Side-chain substitutions in a minibinder against a NUDIX domain-containing protein

A loop asparagine is the most distinctive residue of this site on a NUDIX domain-containing protein from Pseudomonadota: it hydrogen-bonds to the binder's backbone where the first helix turns into a loop. The binder has 67 residues, and that loop leads into a second helix. All structures and outcomes here are computed rather than measured, with effects on binding inferred from scored models of the complex.

Target sequence: MPIPAFLAAIRQKIGHELVLVPTVVVLVRAPDGRILIVHDLDADTWTLPGGIIEPGETPADAAVREVWEEAGILVKLNRIAGIVGGPGCETSYRNGDKIAWVATVFDATAEDVRTTADGHEIKDAKFVSTGELASIPMRADAKRFLSMAQEPAVGARFEPASWRPPHQPT

Starting binder sequence: GVEEALAAYAEVRRRYRRVQYELQYTPGGTLSPRGRELAEEAVRLAREVRRRYAEVVAALEEERRRQ

A model of the two together, with the target as the first chain:
Amino acid sequence: MPIPAFLAAIRQKIGHELVLVPTVVVLVRAPDGRILIVHDLDADTWTLPGGIIEPGETPADAAVREVWEEAGILVKLNRIAGIVGGPGCETSYRNGDKIAWVATVFDATAEDVRTTADGHEIKDAKFVSTGELASIPMRADAKRFLSMAQEPAVGARFEPASWRPPHQPT
Amino acid sequence: GVEEALAAYAEVRRRYRRVQYELQYTPGGTLSPRGRELAEEAVRLAREVRRRYAEVVAALEEERRRQ
């Protein structure tokens, strides 16, 4: 996830301190059911397209933009599949910066699955079948995102609360 | 037109993303002189991105009025 300008400016004041930021992740389906994945060159792993929401963007606009920038694919957003945050939702940059993130996971479709010739010099992108995913080195959090879309629900999915007040009724 | 506005926007987005990427690999980040330079460039480019996006919106509005 590239560091947005607003966060870079804040970093001049706070250094490497942990910052909590909103992000998007997009599950993009082709008409044939294949799923768009992108290559994280730094970790040498594959993941779903996504990134930090920038000031002045809606989460939906950020989702469309990130897929376009990373894969050259225009998507239609269908629904919010879920929200992910908390334990394990952190990224450490090689420069020492740290973020904790809360991701809005979108379910989306693409009709044109051709990536552009400049399909992002920084990242690689491809559509794969769900069977192929088993043999691909996916980033650990990608499994959480994929699982949210397995069972279509009336509403968005979230991890149920486990926090309880100290004096719960019995 | 719309195509020209979109091309200009895409170009400035690519430059912005390149600076963002370089910053995350600069040792010490914005605690270093190079990282501060990159952060300042990112701020300038982010303004340009917003300006080019506004031009895209205006071009789309103009095209719609002509149809």

The asparagine, target N95, initially meets the backbone of binder L23, Q24 and G28. The first helix also lies against target P2, I3 and A5, the loop against target R11, Q12, G15 and H16, and the second helix against target A5 and A8. Each trial modifies the running best, and residues belong to the binder unless marked as the target's.

Trial 1. Y25->R with A46->D is expected to enhance affinity. Y25 hydrogen-bonds to target D42 and rests against target R94, whereas arginine forms a salt bridge with that aspartate. D46 makes fuller contact with target A5 than alanine does, although it lies near the like charge of target E54. The charge pair and the added packing may both help, and both substitutions are carried forward.

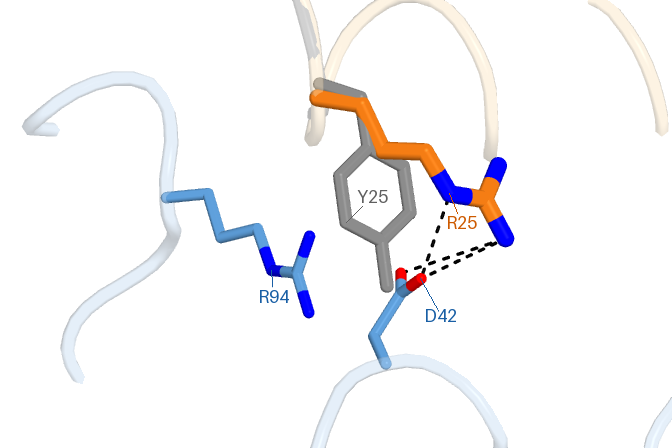
Y25->R beside target D42 and R94, with the old side chain gray, the new one orange and target residues blue. Dashes in these pictures mark polar contacts in a single prediction; the text follows the consensus of the predictions, so the two can differ.

Trial 2. Q20->Y with A39->F comes out far behind in the prediction. Q20 lies against target P2 and I3 and hydrogen-bonds to the latter's backbone, while A39 fits against target A8 and Q12. The variant cannot be placed reliably, so crowding by the aromatic rings is only a possible explanation.

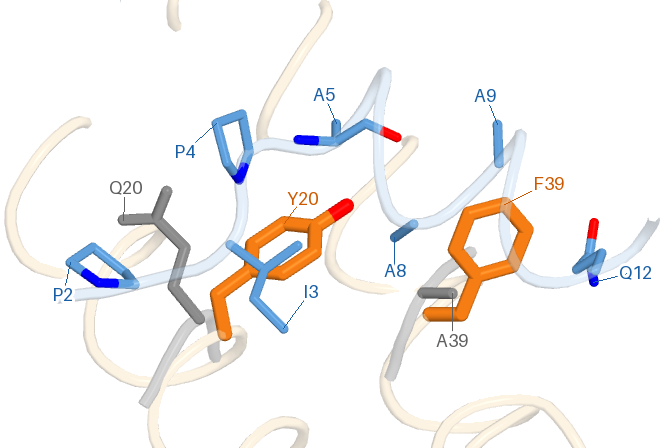
Q20->Y and A39->F with target P2, I3, A8 and Q12.

Trial 3. For Q24->E with E40->D, the predicted effect is positive. E24 keeps the contacts with target I3, Y93 and N95, adding packing against target P2 and a hydrogen bond to the target I3 backbone. Binder D40 hydrogen-bonds to target Q12, which the longer glutamate only grazes. These gains appear to outweigh some lost packing by Q20 and Y21 and the proximity of E24 to acidic target D42 and E121. The variant becomes the running best.

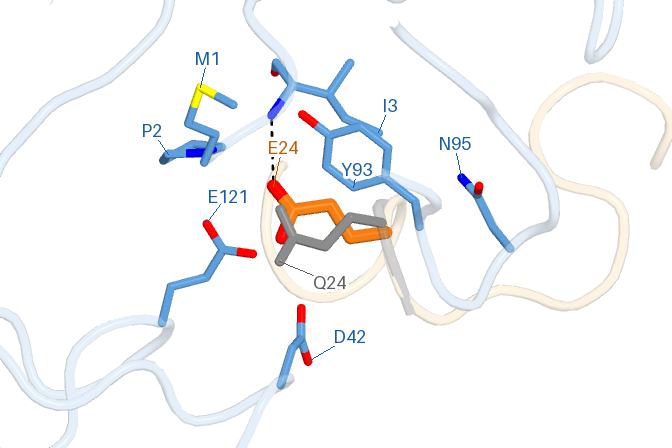
Q24->E among target P2, I3, Y93 and N95.

Trial 4. E24->R with D46->A is predicted to destabilize the complex. Arginine forms salt bridges with target D40 and D42 and bonds to the target M1 backbone, but gives up target P2. Neither it nor Q20 now bonds to the target I3 backbone, and A46 scarcely reaches target A5. Better charge matching apparently does not cover these losses.

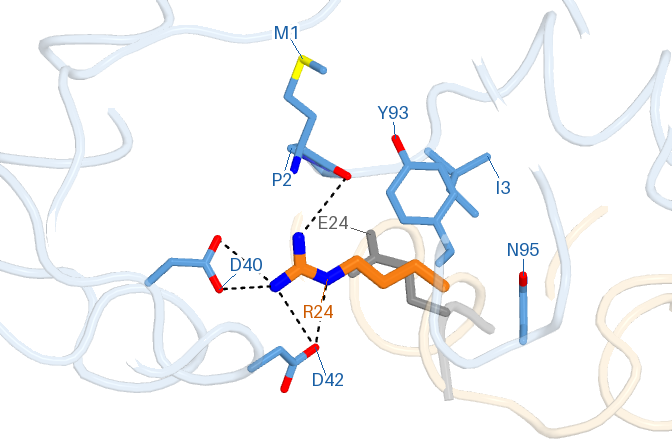
E24->R with target M1, I3, D40 and D42.

Trial 5. R17->D with G29->A is far inferior by the score. In the running best, R17 touches target P2 and pairs with target D118, and G29 shares a backbone hydrogen bond with target N95. No dependable pose emerges for the variant; either charge reversal or a less flexible loop could be responsible.

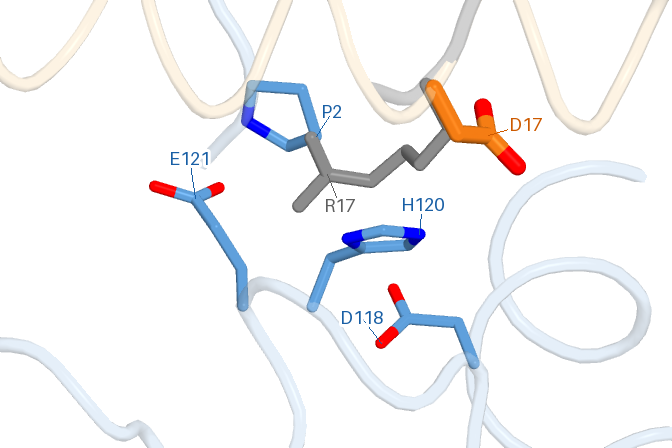
R17->D, laid onto the earlier design's pose, near target P2, D118 and H120.

Trial 6. T26->K with A42->L leaves predicted affinity about unchanged. Position 26 remains at the fringe of target N95, and leucine rests against target A5 as alanine does. Q20 gains contact with target I3 without evident benefit, and neither substitution is kept.

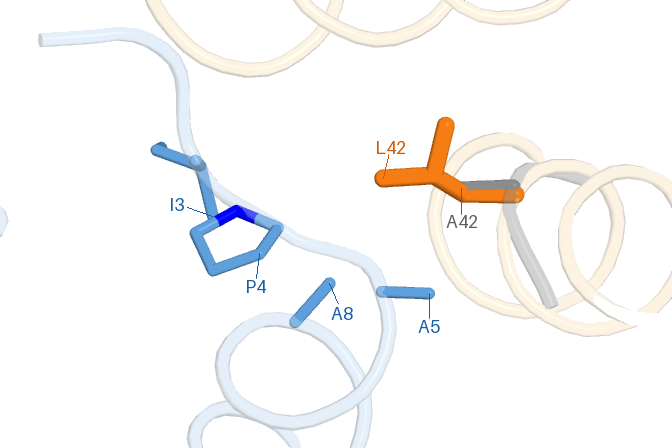
A42->L beside target I3, P4, A5 and A8.

Trial 7. R17->Y with E24->D is expected to reduce affinity sharply. Tyrosine cannot reproduce the salt bridge from R17 to target D118, and aspartate may be too short to reach the target I3 backbone as E24 does. Both explanations are tentative, because the variant's placement is uncertain.

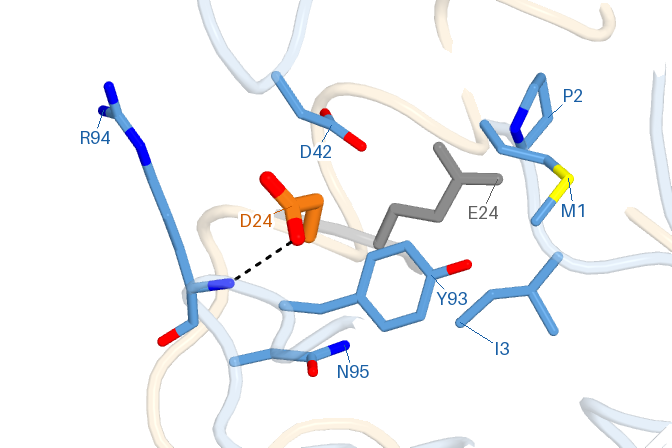
E24->D among target P2, I3, Y93 and N95.

Trial 8. E24->R with D40->E comes out behind in the prediction. R24 again pairs with target D40 and D42, while positions 20 and 24 again lose their bonds to the target I3 backbone. Binder E40 also forfeits the hydrogen bond to target Q12. Together with trial 4, this suggests that the backbone bonds matter more than the salt bridges, although neither trial isolates arginine.

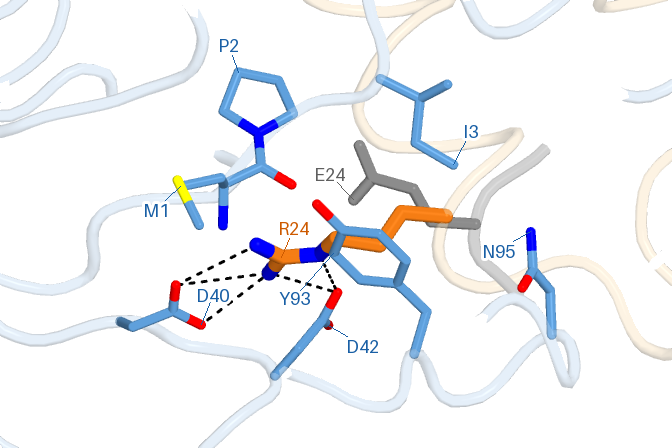
E24->R with target I3, D40, D42 and Y93.

Trial 9. For Y16->F with L23->E, the predicted effect is strongly negative. Phenylalanine lacks the hydroxyl through which Y16 bonds to the target A5 backbone. L23 meets target N95 through its own backbone, and glutamate there places another negative charge beside E24. Without a reliable model of the complex, the cost cannot be assigned to either substitution.

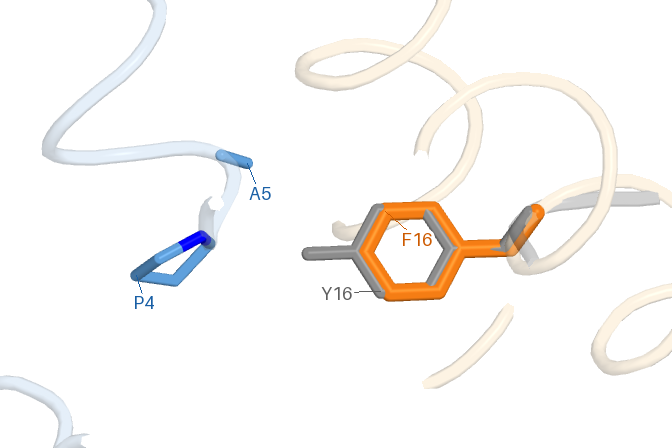
Y16->F, laid onto the earlier design's pose, beside target P4 and A5.

Trial 10. Y21->F with T30->P is predicted to destabilize the complex greatly. F21 retains contact with target H120 and adds target L41. Proline still lies against target R11 and Q12 but loses threonine's hydrogen bonds to their backbone. Having neither a hydroxyl nor an amide hydrogen to donate, it is the likelier cause.

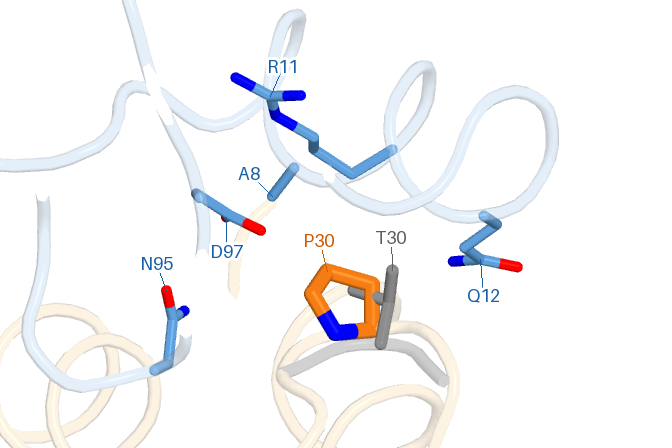
T30->P with target A8, R11 and Q12.

Trial 11. R25->K with R36->L is inferior by the score. Lysine keeps the positive charge but loses the salt bridge to target D42, only brushing target R94 and N95. L36 sits more closely against target Q12 than arginine does. The result suggests that position 25 benefits from arginine's longer reach and forked tip.

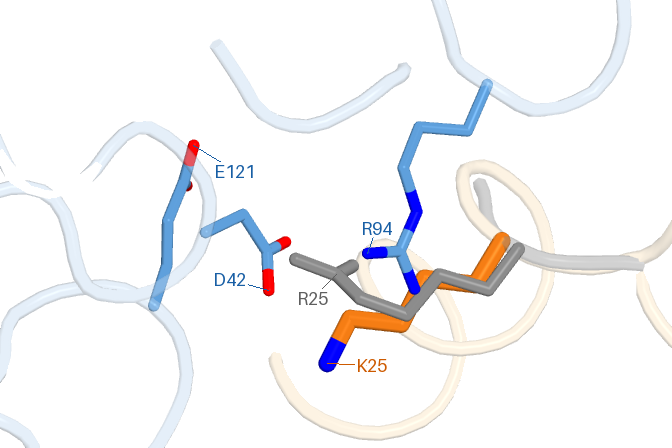
R25->K near target D42, R94 and E121.

Trial 12. Y16->R with D46->R falls far behind in the prediction. Both original residues lie against target A5, and Y16 also bonds to its backbone. Although R46 could in principle pair with target E54, the variant finds no convincing pose. Long cationic side chains may fit poorly around this small, nonpolar target residue.

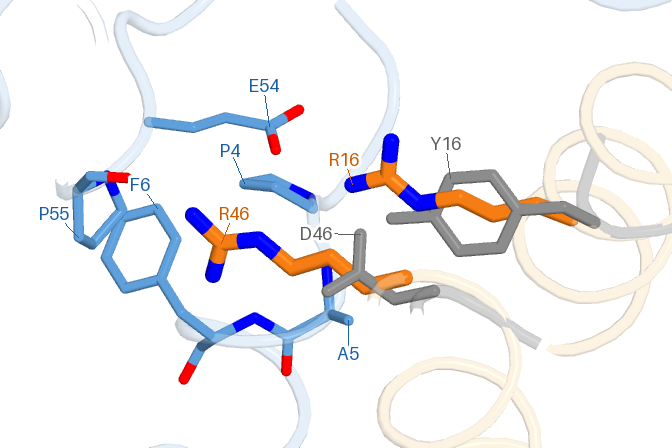
Y16->R and D46->R, laid onto the earlier design's pose, near target A5 and E54.

Trial 13. G29->S with D46->A is expected to reduce affinity substantially. Serine touches target N95 and hydrogen-bonds to target D97, but glycine's backbone bond to the asparagine disappears. A46 largely loses contact with target A5, and E24 loses its bond to the target I3 backbone. The loop may need glycine's backbone freedom, though position 46 could share the cost.

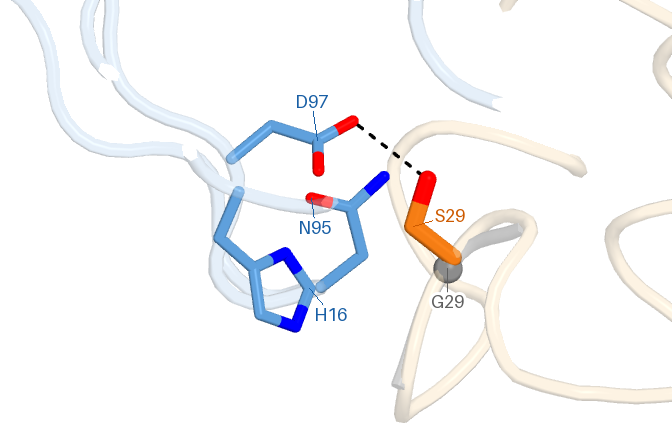
G29->S beside target H16, N95 and D97.

Trial 14. R25->W with A39->L has a negative predicted effect. Tryptophan lies against target D42 and R94 but cannot form a salt bridge. Leucine adds target A9 to alanine's contacts, while hydrogen bonds from Q20 and E24 to target I3, and from T30 to target R11, are lost. The added bulk may nudge the binder away from these backbone partners.

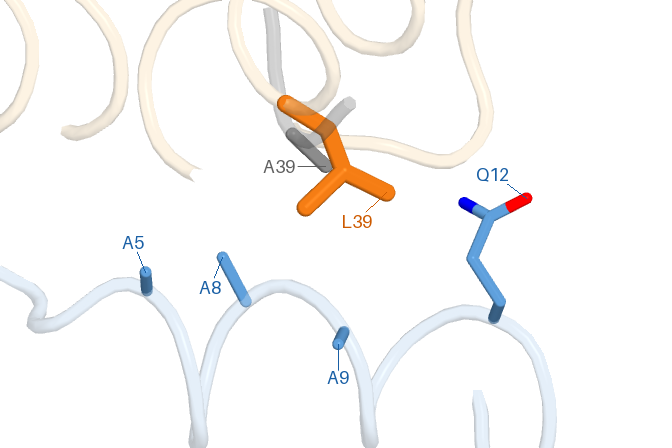
A39->L against target A5, A8, A9 and Q12.

Trial 15. G28->N with R36->K comes out about level in the prediction. N28 loses glycine's backbone hydrogen bond to target H16, and lysine, like arginine, hardly reaches target Q12. The lost bond seems to contribute little, and the running best is unchanged.

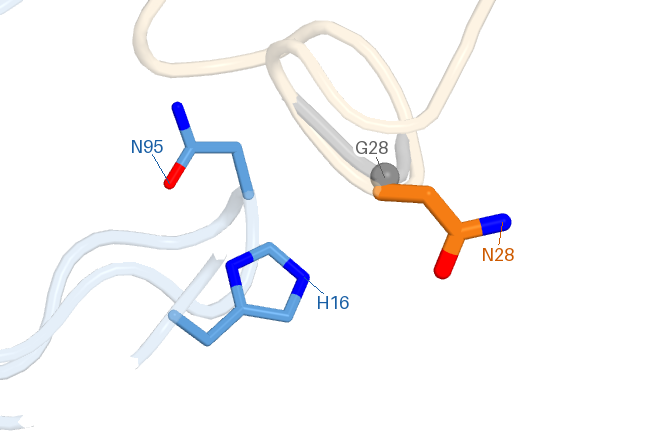
G28->N near target H16 and N95.

Trial 16. Q20->H with D40->A is markedly inferior by the score. Alanine cannot make the hydrogen bond from binder D40 to target Q12, and a rigid histidine ring may miss the target I3 backbone that glutamine reaches. The modelled pose is too uncertain to show which matters more.

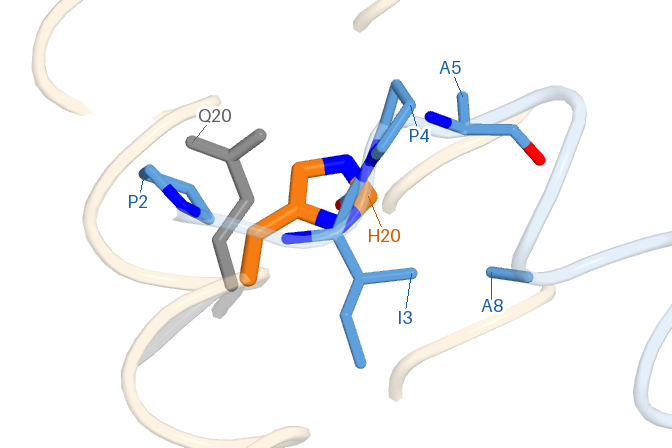
Q20->H with target P2, I3, P4 and A5.

Trial 17. Y16->F with G29->V is predicted to destabilize the complex severely. F16 stays against target A5 without the hydrogen bond, and V29 loses the backbone bond to target N95. The binder shifts: T30 gives up its bonds to target R11 and Q12 and now touches target G15 and H16. A branched side chain in place of glycine plausibly distorts the loop.

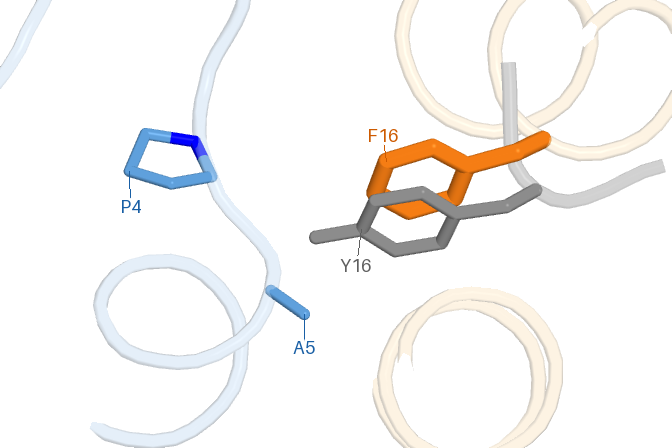
Y16->F beside target P4 and A5.

Trial 18. E24->N with T26->L is expected to reduce affinity. Asparagine preserves the bonds to target I3 and N95 and adds one to the target M1 backbone, while position 26 stays peripheral. Contact with target P2 passes from position 24 to Y21. These contacts do not clearly explain the decline.

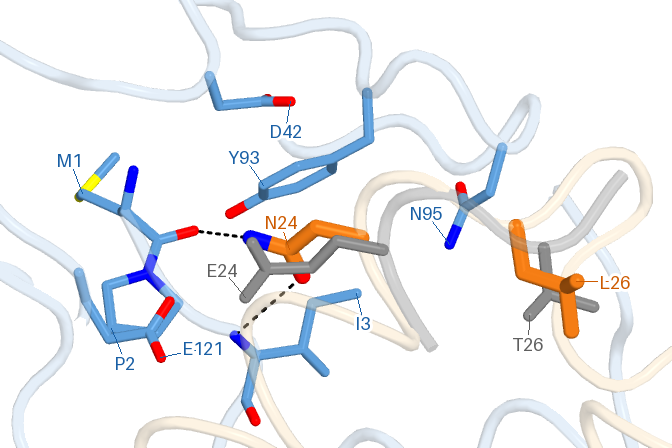
E24->N and T26->L with target M1, P2, I3, Y93 and N95.

Trial 19. Y16->F with T26->Y comes out ahead in the prediction, and both substitutions are kept. F16 retains the packing against target A5 but not the hydrogen bond, and Y26, like threonine, only skims target N95. R25 gains contact with target R94, while T30 loses its bond to target Q12 and A42 leaves target A5. The contacts do not account for the gain, but it suggests that L23->E and G29->V, rather than Y16->F, drive the losses in trials 9 and 17.

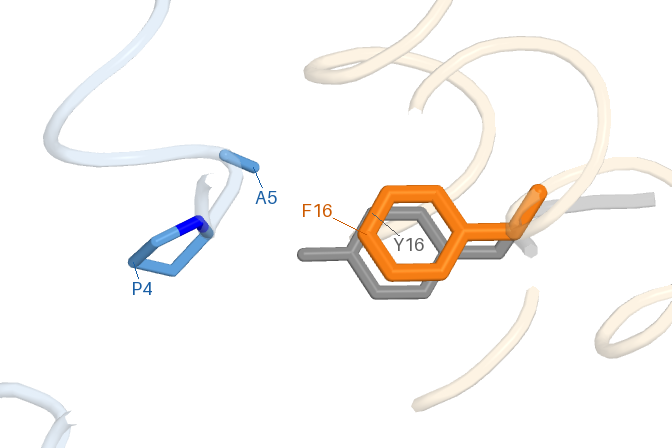
Y16->F with target P4 and A5.

The overall best is the design from trial 19, which is far superior to the start by the score and has a confidently predicted interface. It carries Y16->F, Q24->E, Y25->R, T26->Y, E40->D and A46->D.

Final binder sequence: GVEEALAAYAEVRRRFRRVQYELERYPGGTLSPRGRELADEAVRLDREVRRRYAEVVAALEEERRRQ

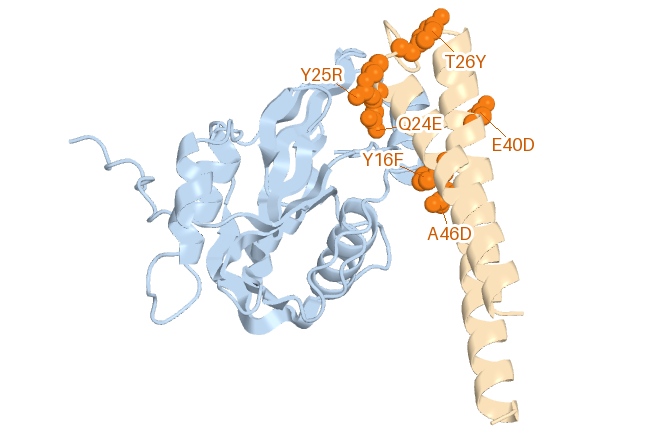
The whole final complex, with the target pale blue, the binder pale orange and side chains that differ from the start as orange spheres.

The predictions favor a binder that hydrogen-bonds to this target's exposed backbone, although the paired substitutions make each positional preference an inference. Glutamine at 20 and glutamate at 24 engage target I3, threonine at 30 engages target R11, and the binder backbone at 23, 24 and 28 holds target N95, apparently helped by glycine at 29. Around this core, the models favor arginine at 25 for target D42 and at 17 beside target P2, aspartate at 40 for target Q12, a small residue at 39, and an aromatic ring at 16 with aspartate at 46 against target A5. Positions 26, 28, 36 and 42 appear more tolerant. The predictions argue against rings at 20, bulk at 39, acids at 17 or 23, any side chain at 29, proline at 30, and trading the hydrogen bond between position 24 and target I3 for salt bridges.